User: Which surface of the target does this minibinder cover? The target is an archaeal ribosomal protein S18-alanine N-acetyltransferase.

Target sequence: MHKVVQNSFENAFYSGKGSMVLLREFIIGDIGRVYEIESRSFKDPYHPVFLLNLYETYPRTFLVALENEMVVGYVISRTINAAGHIIAIAVDPIKRRREIGKTLMVETMKRLRGCGVNNIWLEVRKSNIDAIEFYRKLGFVKGGIVRGYYSDSEDAIILRRLI

Starting binder: MITEEALKLVQEIARGMGSKKFASPERAAAYAVDLYEPMLERKGIDLEEFRERLTEVLEERRAEQ

Backbone model:
Amino acid sequence: MHKVVQNSFENAFYSGKGSMVLLREFIIGDIGRVYEIESRSFKDPYHPVFLLNLYETYPRTFLVALENEMVVGYVISRTINAAGHIIAIAVDPIKRRREIGKTLMVETMKRLRGCGVNNIWLEVRKSNIDAIEFYRKLGFVKGGIVRGYYSDSEDAIILRRLI
Amino acid sequence: MITEEALKLVQEIARGMGSKKFASPERAAAYAVDLYEPMLERKGIDLEEFRERLTEVLEERRAEQ
């Protein structure tokens, strides 16, 4: 044996609603469920090929959340020097609870901090009030605006947080 | 110098981005190159060449709509 076997349960989290939410790194077999969640969550979802290329690029910070062995959410992030970037996060709308999204973000921040990151940022559509509120409750603050960022000319709000 | 592998990747990324997320092909290509830089570098792909070709393919896709 040439690899250390890691205990997957090191990343298990209790949801507080009587079911356990397990976090782990994405595997290629998850792509169908991740794309389903992406498609239900966004008007302009990334194609699976784009997501698989993100996995190839940032495998250690592409995480999935599982409930009862089913993928119910995911997060993709990266490091750039001492900064972290949240590329995408979504929770299955049928399972959408603030706890799953928060769990994904808390674990992501922990992993990014372990890489020497001290601040993180993300882009969000100005019209996505629910997401902006979710991030505000997680301690993000407005760090800027990129006008006409999206193809329909909608602005992006840049949100930032120290970690 | 763009390789067959790099051209294939340009087409994959252009398809994966779709036409809808960004205001212009140039912005979309810049975003994708920034996002995939570690992978592109590991493959020995010249970033500026990749960005220029990706911009061209994205322009072509928008013109076909």

Expert: It covers a helical patch, nearby strands and flanking loops. The binder's second helix lies against target Phe50, Leu54 and Arg78, while its first helix and the following loop reach target His47 and Tyr149 to Ser151. Every structure and outcome here is computed, not measured. Each candidate is compared with the template, the best binder so far.

User: Does Met39Arg with Arg42Tyr sacrifice binding strength?

Expert: Yes, predicted strength falls. Met39 rests against target Glu56 and Thr57, whereas Arg39 forms a salt bridge with Glu56 and a hydrogen bond to Asn53. However, Tyr42 loses arginine's bond to the Glu56 backbone, and binder Lys43 loses its salt bridge, perhaps outweighing the gains.

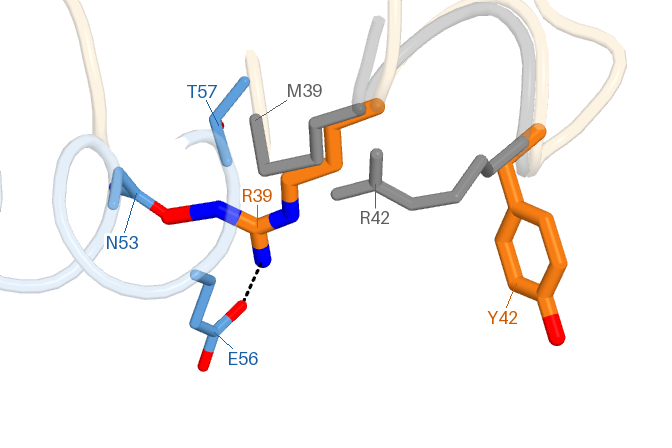
Met39Arg and Arg42Tyr near Asn53, Glu56 and Thr57, with old side chains gray, new ones orange and target residues blue. Here and below, any dashes link polar atoms that lie close in one sampled model; the discussion ignores those that don't recur across predictions.

User: Would Ile13Val with Met39Leu strengthen the grip?

Expert: No, predicted binding stays roughly where it is. Valine, like isoleucine, only grazes target Phe50 and Asn53, and leucine takes over methionine's contacts with Glu56 and Thr57. The template stays.

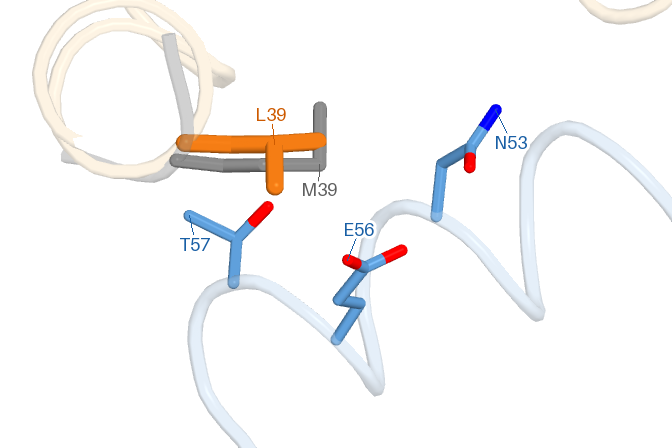
Met39Leu beside target Asn53, Glu56 and Thr57.

User: Does Met39His with Arg42Leu leave affinity intact?

Expert: No, predicted affinity drops sharply. Both original residues touch target Glu56, and leucine cannot offer arginine's side-chain hydrogen bond. The candidate has no reliable placement, so its contacts cannot explain the drop.

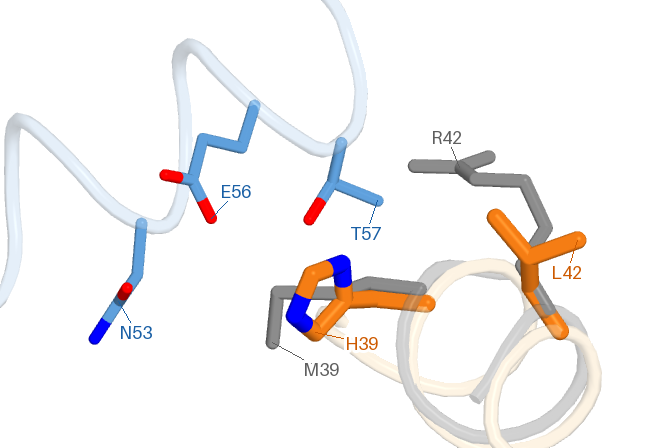
Met39His and Arg42Leu near target Asn53, Glu56 and Thr57.

User: Does Phe22Gln with Arg42Leu cost strength?

Expert: Yes, a great deal in the prediction. Gln22 keeps contact with target Tyr149 and adds a hydrogen bond, but binder Arg27 stops leaning on that ring, and Leu42 loses the bond to target Glu56. Either mutation could be responsible.

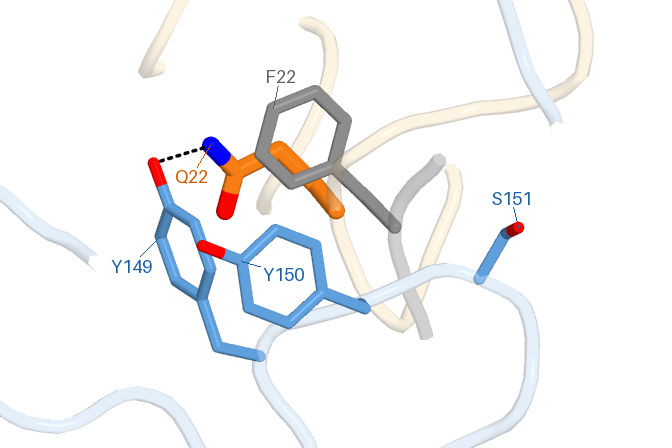
Phe22Gln beside target Tyr149, Tyr150 and Ser151.

User: Would Tyr36Lys with Met39Gln tighten the hold?

Expert: No, the modelled hold weakens. Lys36 hydrogen-bonds to target Asn53 and Thr57 but gives up the ring's contacts with Phe50 and Leu54, probably a poor trade on a hydrophobic patch. Gln39 only skims the target, and binder Arg42 and Lys43 release Glu56.

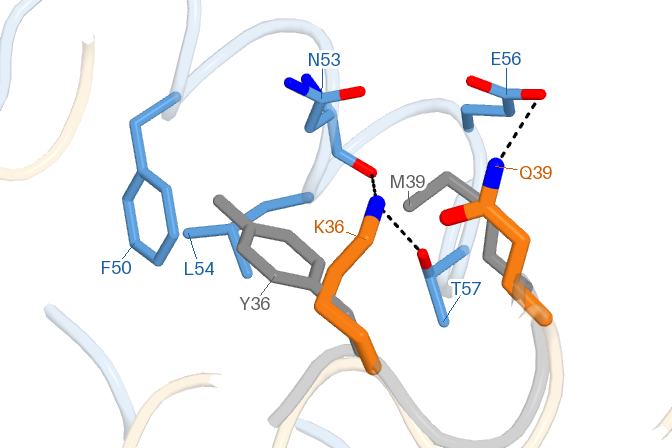
Tyr36Lys and Met39Gln among target Phe50, Asn53, Leu54, Glu56 and Thr57.

User: Is affinity intact after Ser19Ala with Tyr36Phe?

Expert: Predicted affinity actually increases, making this the new template. Phe36 loses tyrosine's hydrogen bond to the target's Phe50 backbone but still nestles against Phe50, Asn53 and Leu54, suggesting that the ring matters more than the hydroxyl. Ala19 brushes target Asp44, where serine has no lasting contact, and may contribute too.

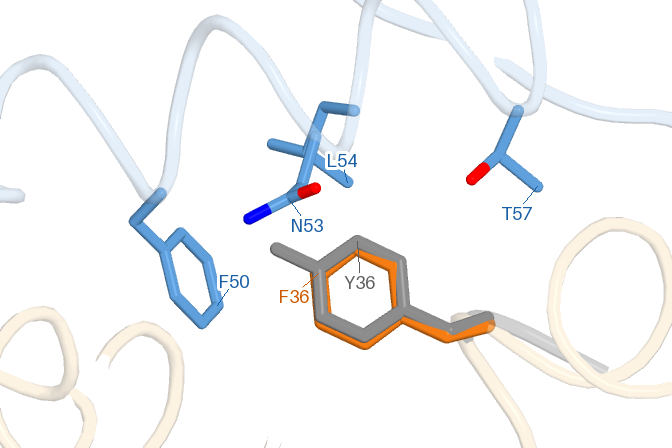
Tyr36Phe against target Phe50, Asn53, Leu54 and Thr57.

User: Does Lys20Arg with Phe36Tyr give up strength?

Expert: Yes, computed strength declines. The hydroxyl's bond to target Phe50 returns, and Arg20 grazes Ser151 where lysine has no stable contact, while binder Arg15 leaves target His47. This fits a preference for phenylalanine without isolating it.

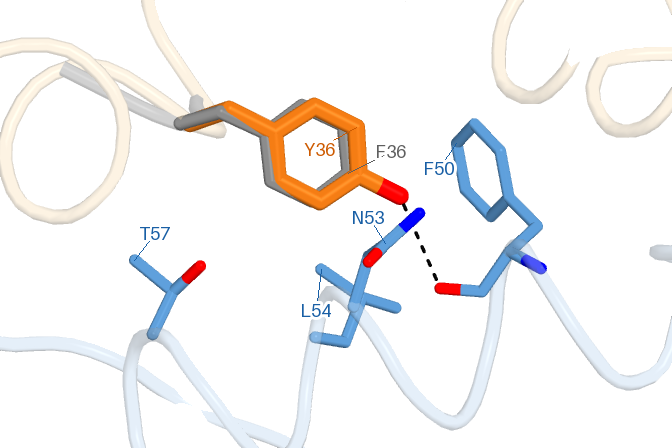
Phe36Tyr against target Phe50, Asn53, Leu54 and Thr57.

User: Would Lys20Asn with Met39Lys strengthen the grip?

Expert: Yes, predicted binding strengthens, and both mutations join the template. Asn20 gains a backbone hydrogen bond to target Ser151. Lys39 replaces methionine's packing with a bond to target Asn53 and a salt bridge to Glu56, which binder Lys43 relinquishes. Binder Arg15 also loses its contact. Lysine plausibly suits this acidic edge, though arginine makes the same bonds in a candidate predicted to be weaker, so they alone don't settle it.

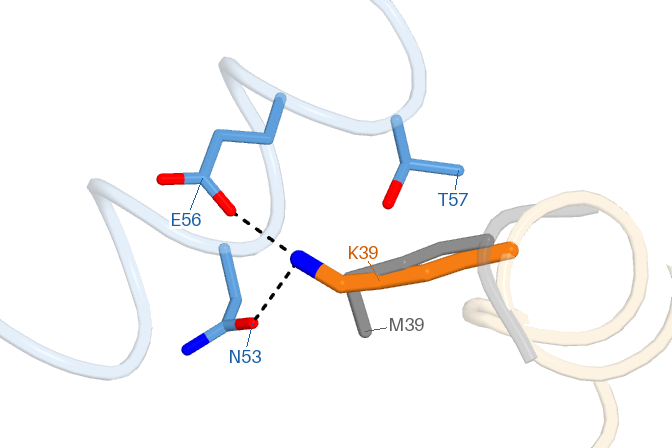
Met39Lys beside target Asn53, Glu56 and Thr57.

User: Does Asn20His with Tyr31Ile leave affinity intact?

Expert: Yes, predicted affinity holds, and the template is unchanged. His20 keeps the bond to target Ser151, which needs only its backbone. Tyr31 lightly touches target Tyr46, His85, Ile87 and Tyr149, while isoleucine settles against Tyr149.

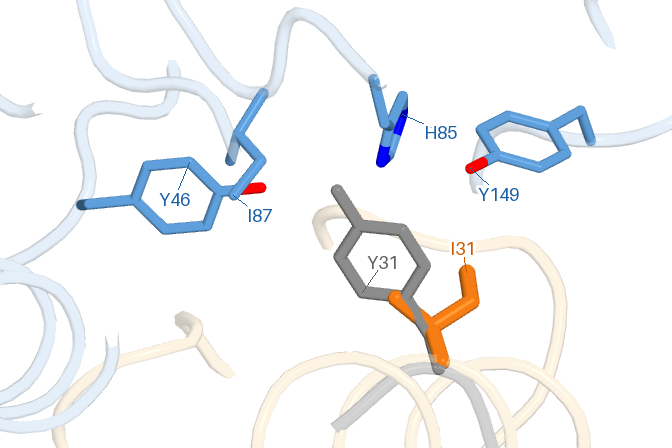
Tyr31Ile near target Tyr46, His85, Ile87 and Tyr149.

User: Does Glu12Tyr with Tyr31Arg sacrifice strength?

Expert: Yes, the predicted loss is large. Tyr12 touches target Val49 and Asn53 but lacks glutamate's hydrogen bond to Asn53. Arg31 gains a salt bridge with target Glu123 yet sits close to Arg78, where like charges probably repel. Binder Ile13 and Leu35 also lose hydrophobic or packing contacts.

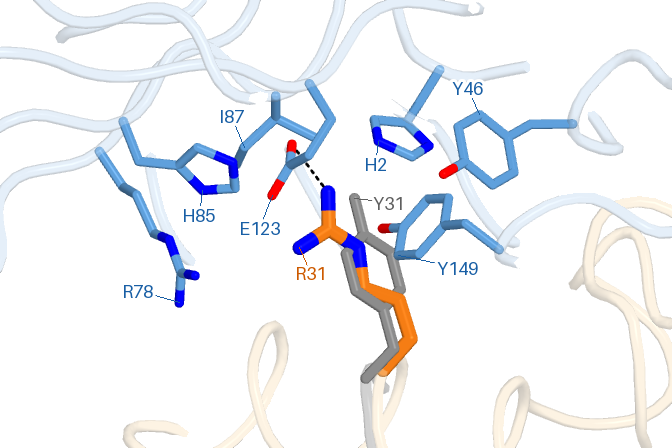
Tyr31Arg among target residues including Arg78, Glu123 and Tyr149.

User: Would Asp34Ala with Leu35Pro improve the grip?

Expert: No, the modelled grip is far weaker, with no dependable pose. In the template, Asp34 forms a salt bridge with target Arg78, and Leu35 fits against Phe50, Arg78 and Ile87. Alanine removes the charge, and proline may distort the helix.

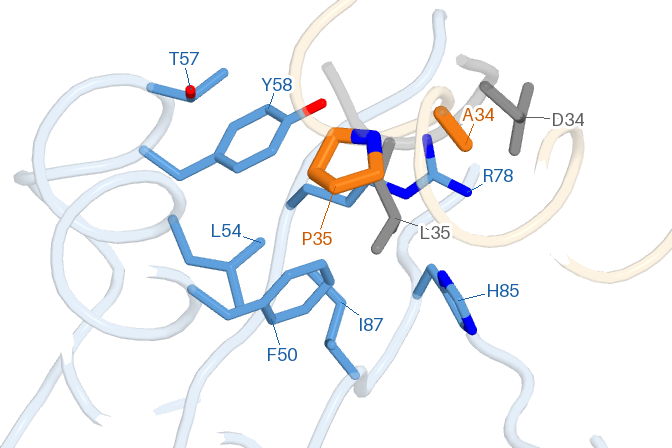
Asp34Ala and Leu35Pro, laid onto the template's pose, near target Phe50, Tyr58, Arg78 and Ile87.

User: Does affinity survive Phe22Trp with Ala23Phe?

Expert: Not fully, as predicted affinity drops. Trp22 leaves target Tyr149. Phe23 touches that ring instead but loses alanine's backbone bond to it, and binder Asn20 and Lys21 lose their bonds to target Ser151. The extra bulk may unseat the loop.

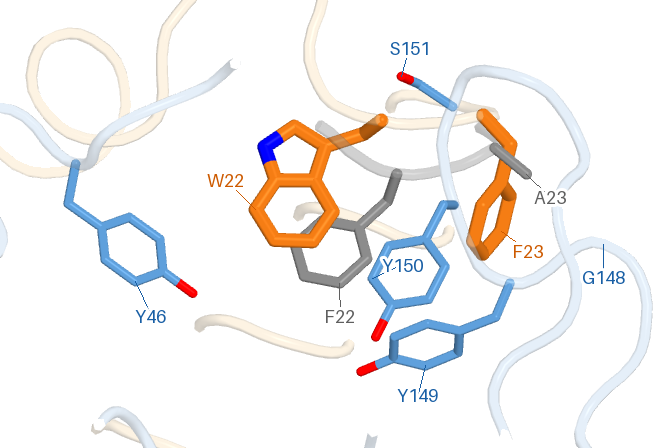
Phe22Trp and Ala23Phe near target Tyr46 and the Gly148 to Ser151 loop.

User: Does Asn20Leu with Phe36Pro cost strength?

Expert: Yes, predicted strength plunges, and no trustworthy pose emerges. Proline removes the ring lying against target Phe50 and Leu54 and may kink the helix. Leucine's effect on the backbone bond to target Ser151 is unknown.

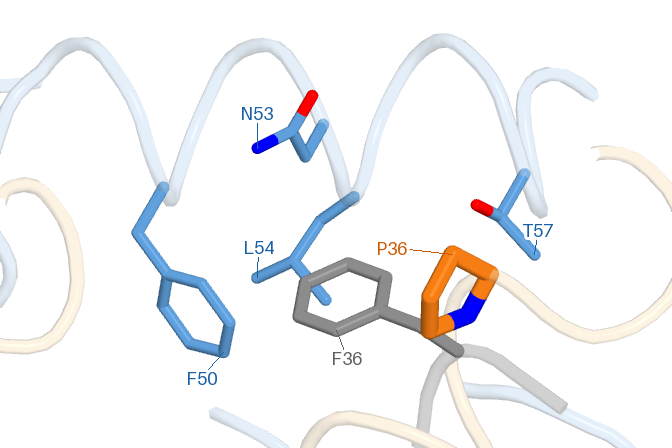
Phe36Pro near target Phe50, Asn53, Leu54 and Thr57.

User: Would Glu12Phe with Ala23Lys strengthen binding?

Expert: No, computed binding weakens greatly. Phe12 keeps contact with target Val49 but cannot make glutamate's bond to Asn53. Lys23 trades the backbone bond with target Tyr149 for a bond to Ser153, which may pull the loop out of alignment.

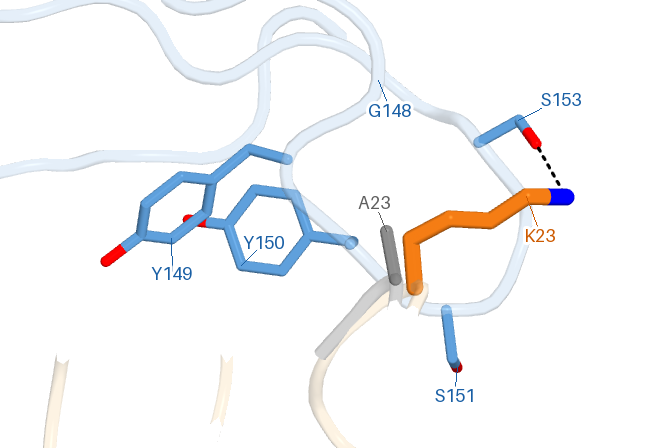
Ala23Lys near target Tyr149, Ser151 and Ser153.

User: Does Ala23Gly with Lys39Met leave affinity intact?

Expert: No, predicted affinity falls. Gly23 loses the backbone bond to target Tyr149, and binder Lys21 loses its own to Ser151, perhaps because glycine loosens the loop. Met39 swaps lysine's polar bonds for packing, although binder Arg42 and Lys43 regain target Glu56.

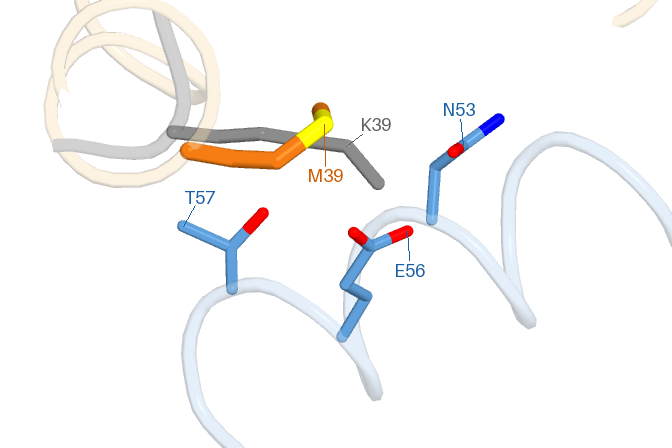
Lys39Met beside target Asn53, Glu56 and Thr57.

User: Does Ala23Met with Tyr31His sacrifice strength?

Expert: Yes, heavily, by prediction. His31, like tyrosine, makes only glancing contacts. Met23 loses the backbone bond to target Tyr149, though binder Phe22 gains one with Ser151. Larger and smaller replacements alike lose that Tyr149 bond, suggesting that alanine suits the loop's shape.

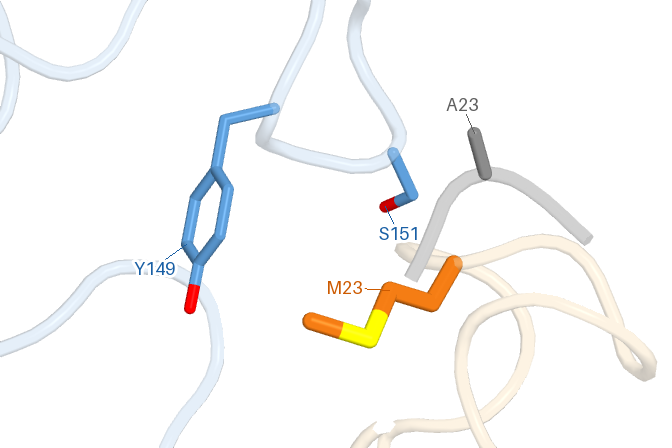
Ala23Met near target Tyr149 and Ser151, with the old binder laid onto the new pose.

User: Would Asp34Asn with Phe36Tyr tighten the hold?

Expert: No, the predicted hold loosens. Asn34 still hydrogen-bonds to target Arg78 but has no charge for a salt bridge, and Tyr36 restores the bond to target Phe50. The lost charge, the added hydroxyl or both could be the cause.

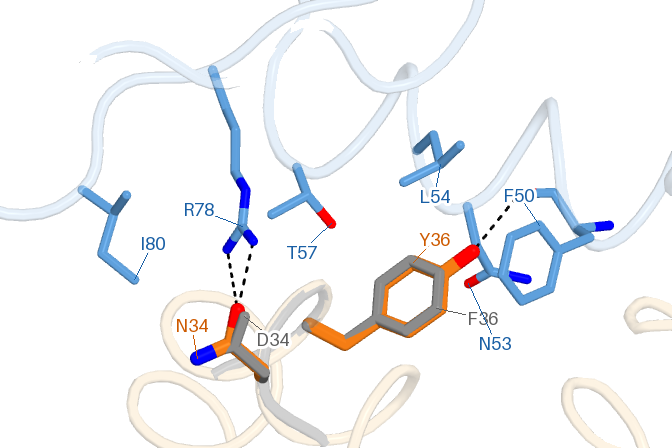
Asp34Asn and Phe36Tyr near target Phe50, Asn53, Leu54 and Arg78.

User: Is affinity intact with Gly16Asn and Arg27Lys?

Expert: No, predicted affinity drops steeply. Asn16 keeps glycine's backbone bond to target His47 and adds contacts with His47, Val49 and Phe50, possibly crowding them. Lys27 merely grazes target Arg147, losing arginine's bond to the Gly148 backbone and its contact with Tyr149. A new bond from binder Tyr31 to target Tyr46 apparently cannot compensate.

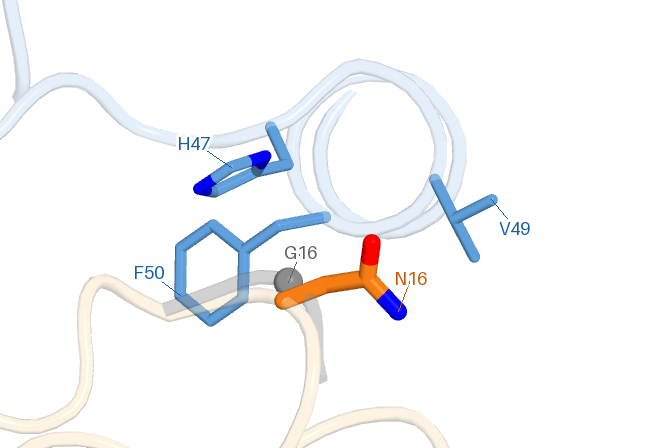
Gly16Asn beside target His47, Val49 and Phe50.

User: Which design is best overall, and what does this target want?

Expert: The best carries Ser19Ala, Lys20Asn, Tyr36Phe and Met39Lys. It has a confidently modelled interface and is predicted to bind far better than the start.

Final binder: MITEEALKLVQEIARGMGANKFASPERAAAYAVDLFEPKLERKGIDLEEFRERLTEVLEERRAEQ

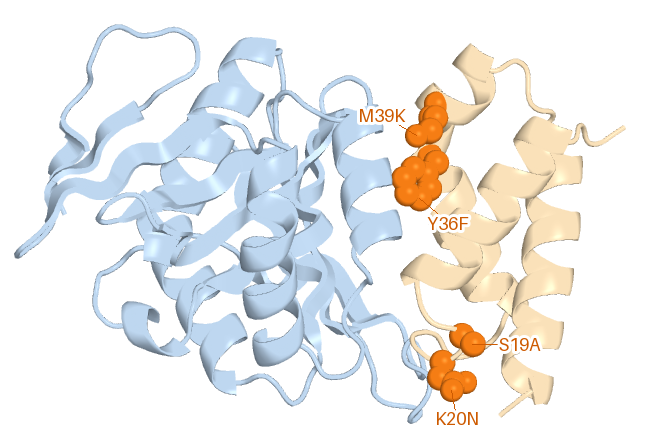
The final complex, with the target pale blue, the binder pale orange and mutated side chains as orange spheres.

The predictions favor hydrophobic binder residues, Met17, Leu35 and Phe36, around target Phe50. Around them, they favor acidic Asp34 facing target Arg78, basic Lys39 facing Glu56, and Glu12 bonding to Asn53. Elsewhere they favor binder Gly16 beside target His47, and a loop whose backbone pairs with target Tyr149 and Ser151, with small Ala23 in place and Phe22 and Arg27 against the Tyr149 ring. Binder positions 13, 20 and 31 tolerate some substitution.

The predictions discourage proline in the second helix, positive charge near target Arg78, aromatic residues at binder position 12 and replacing Ala23. Because the mutations come in pairs, these single-position preferences remain inferences.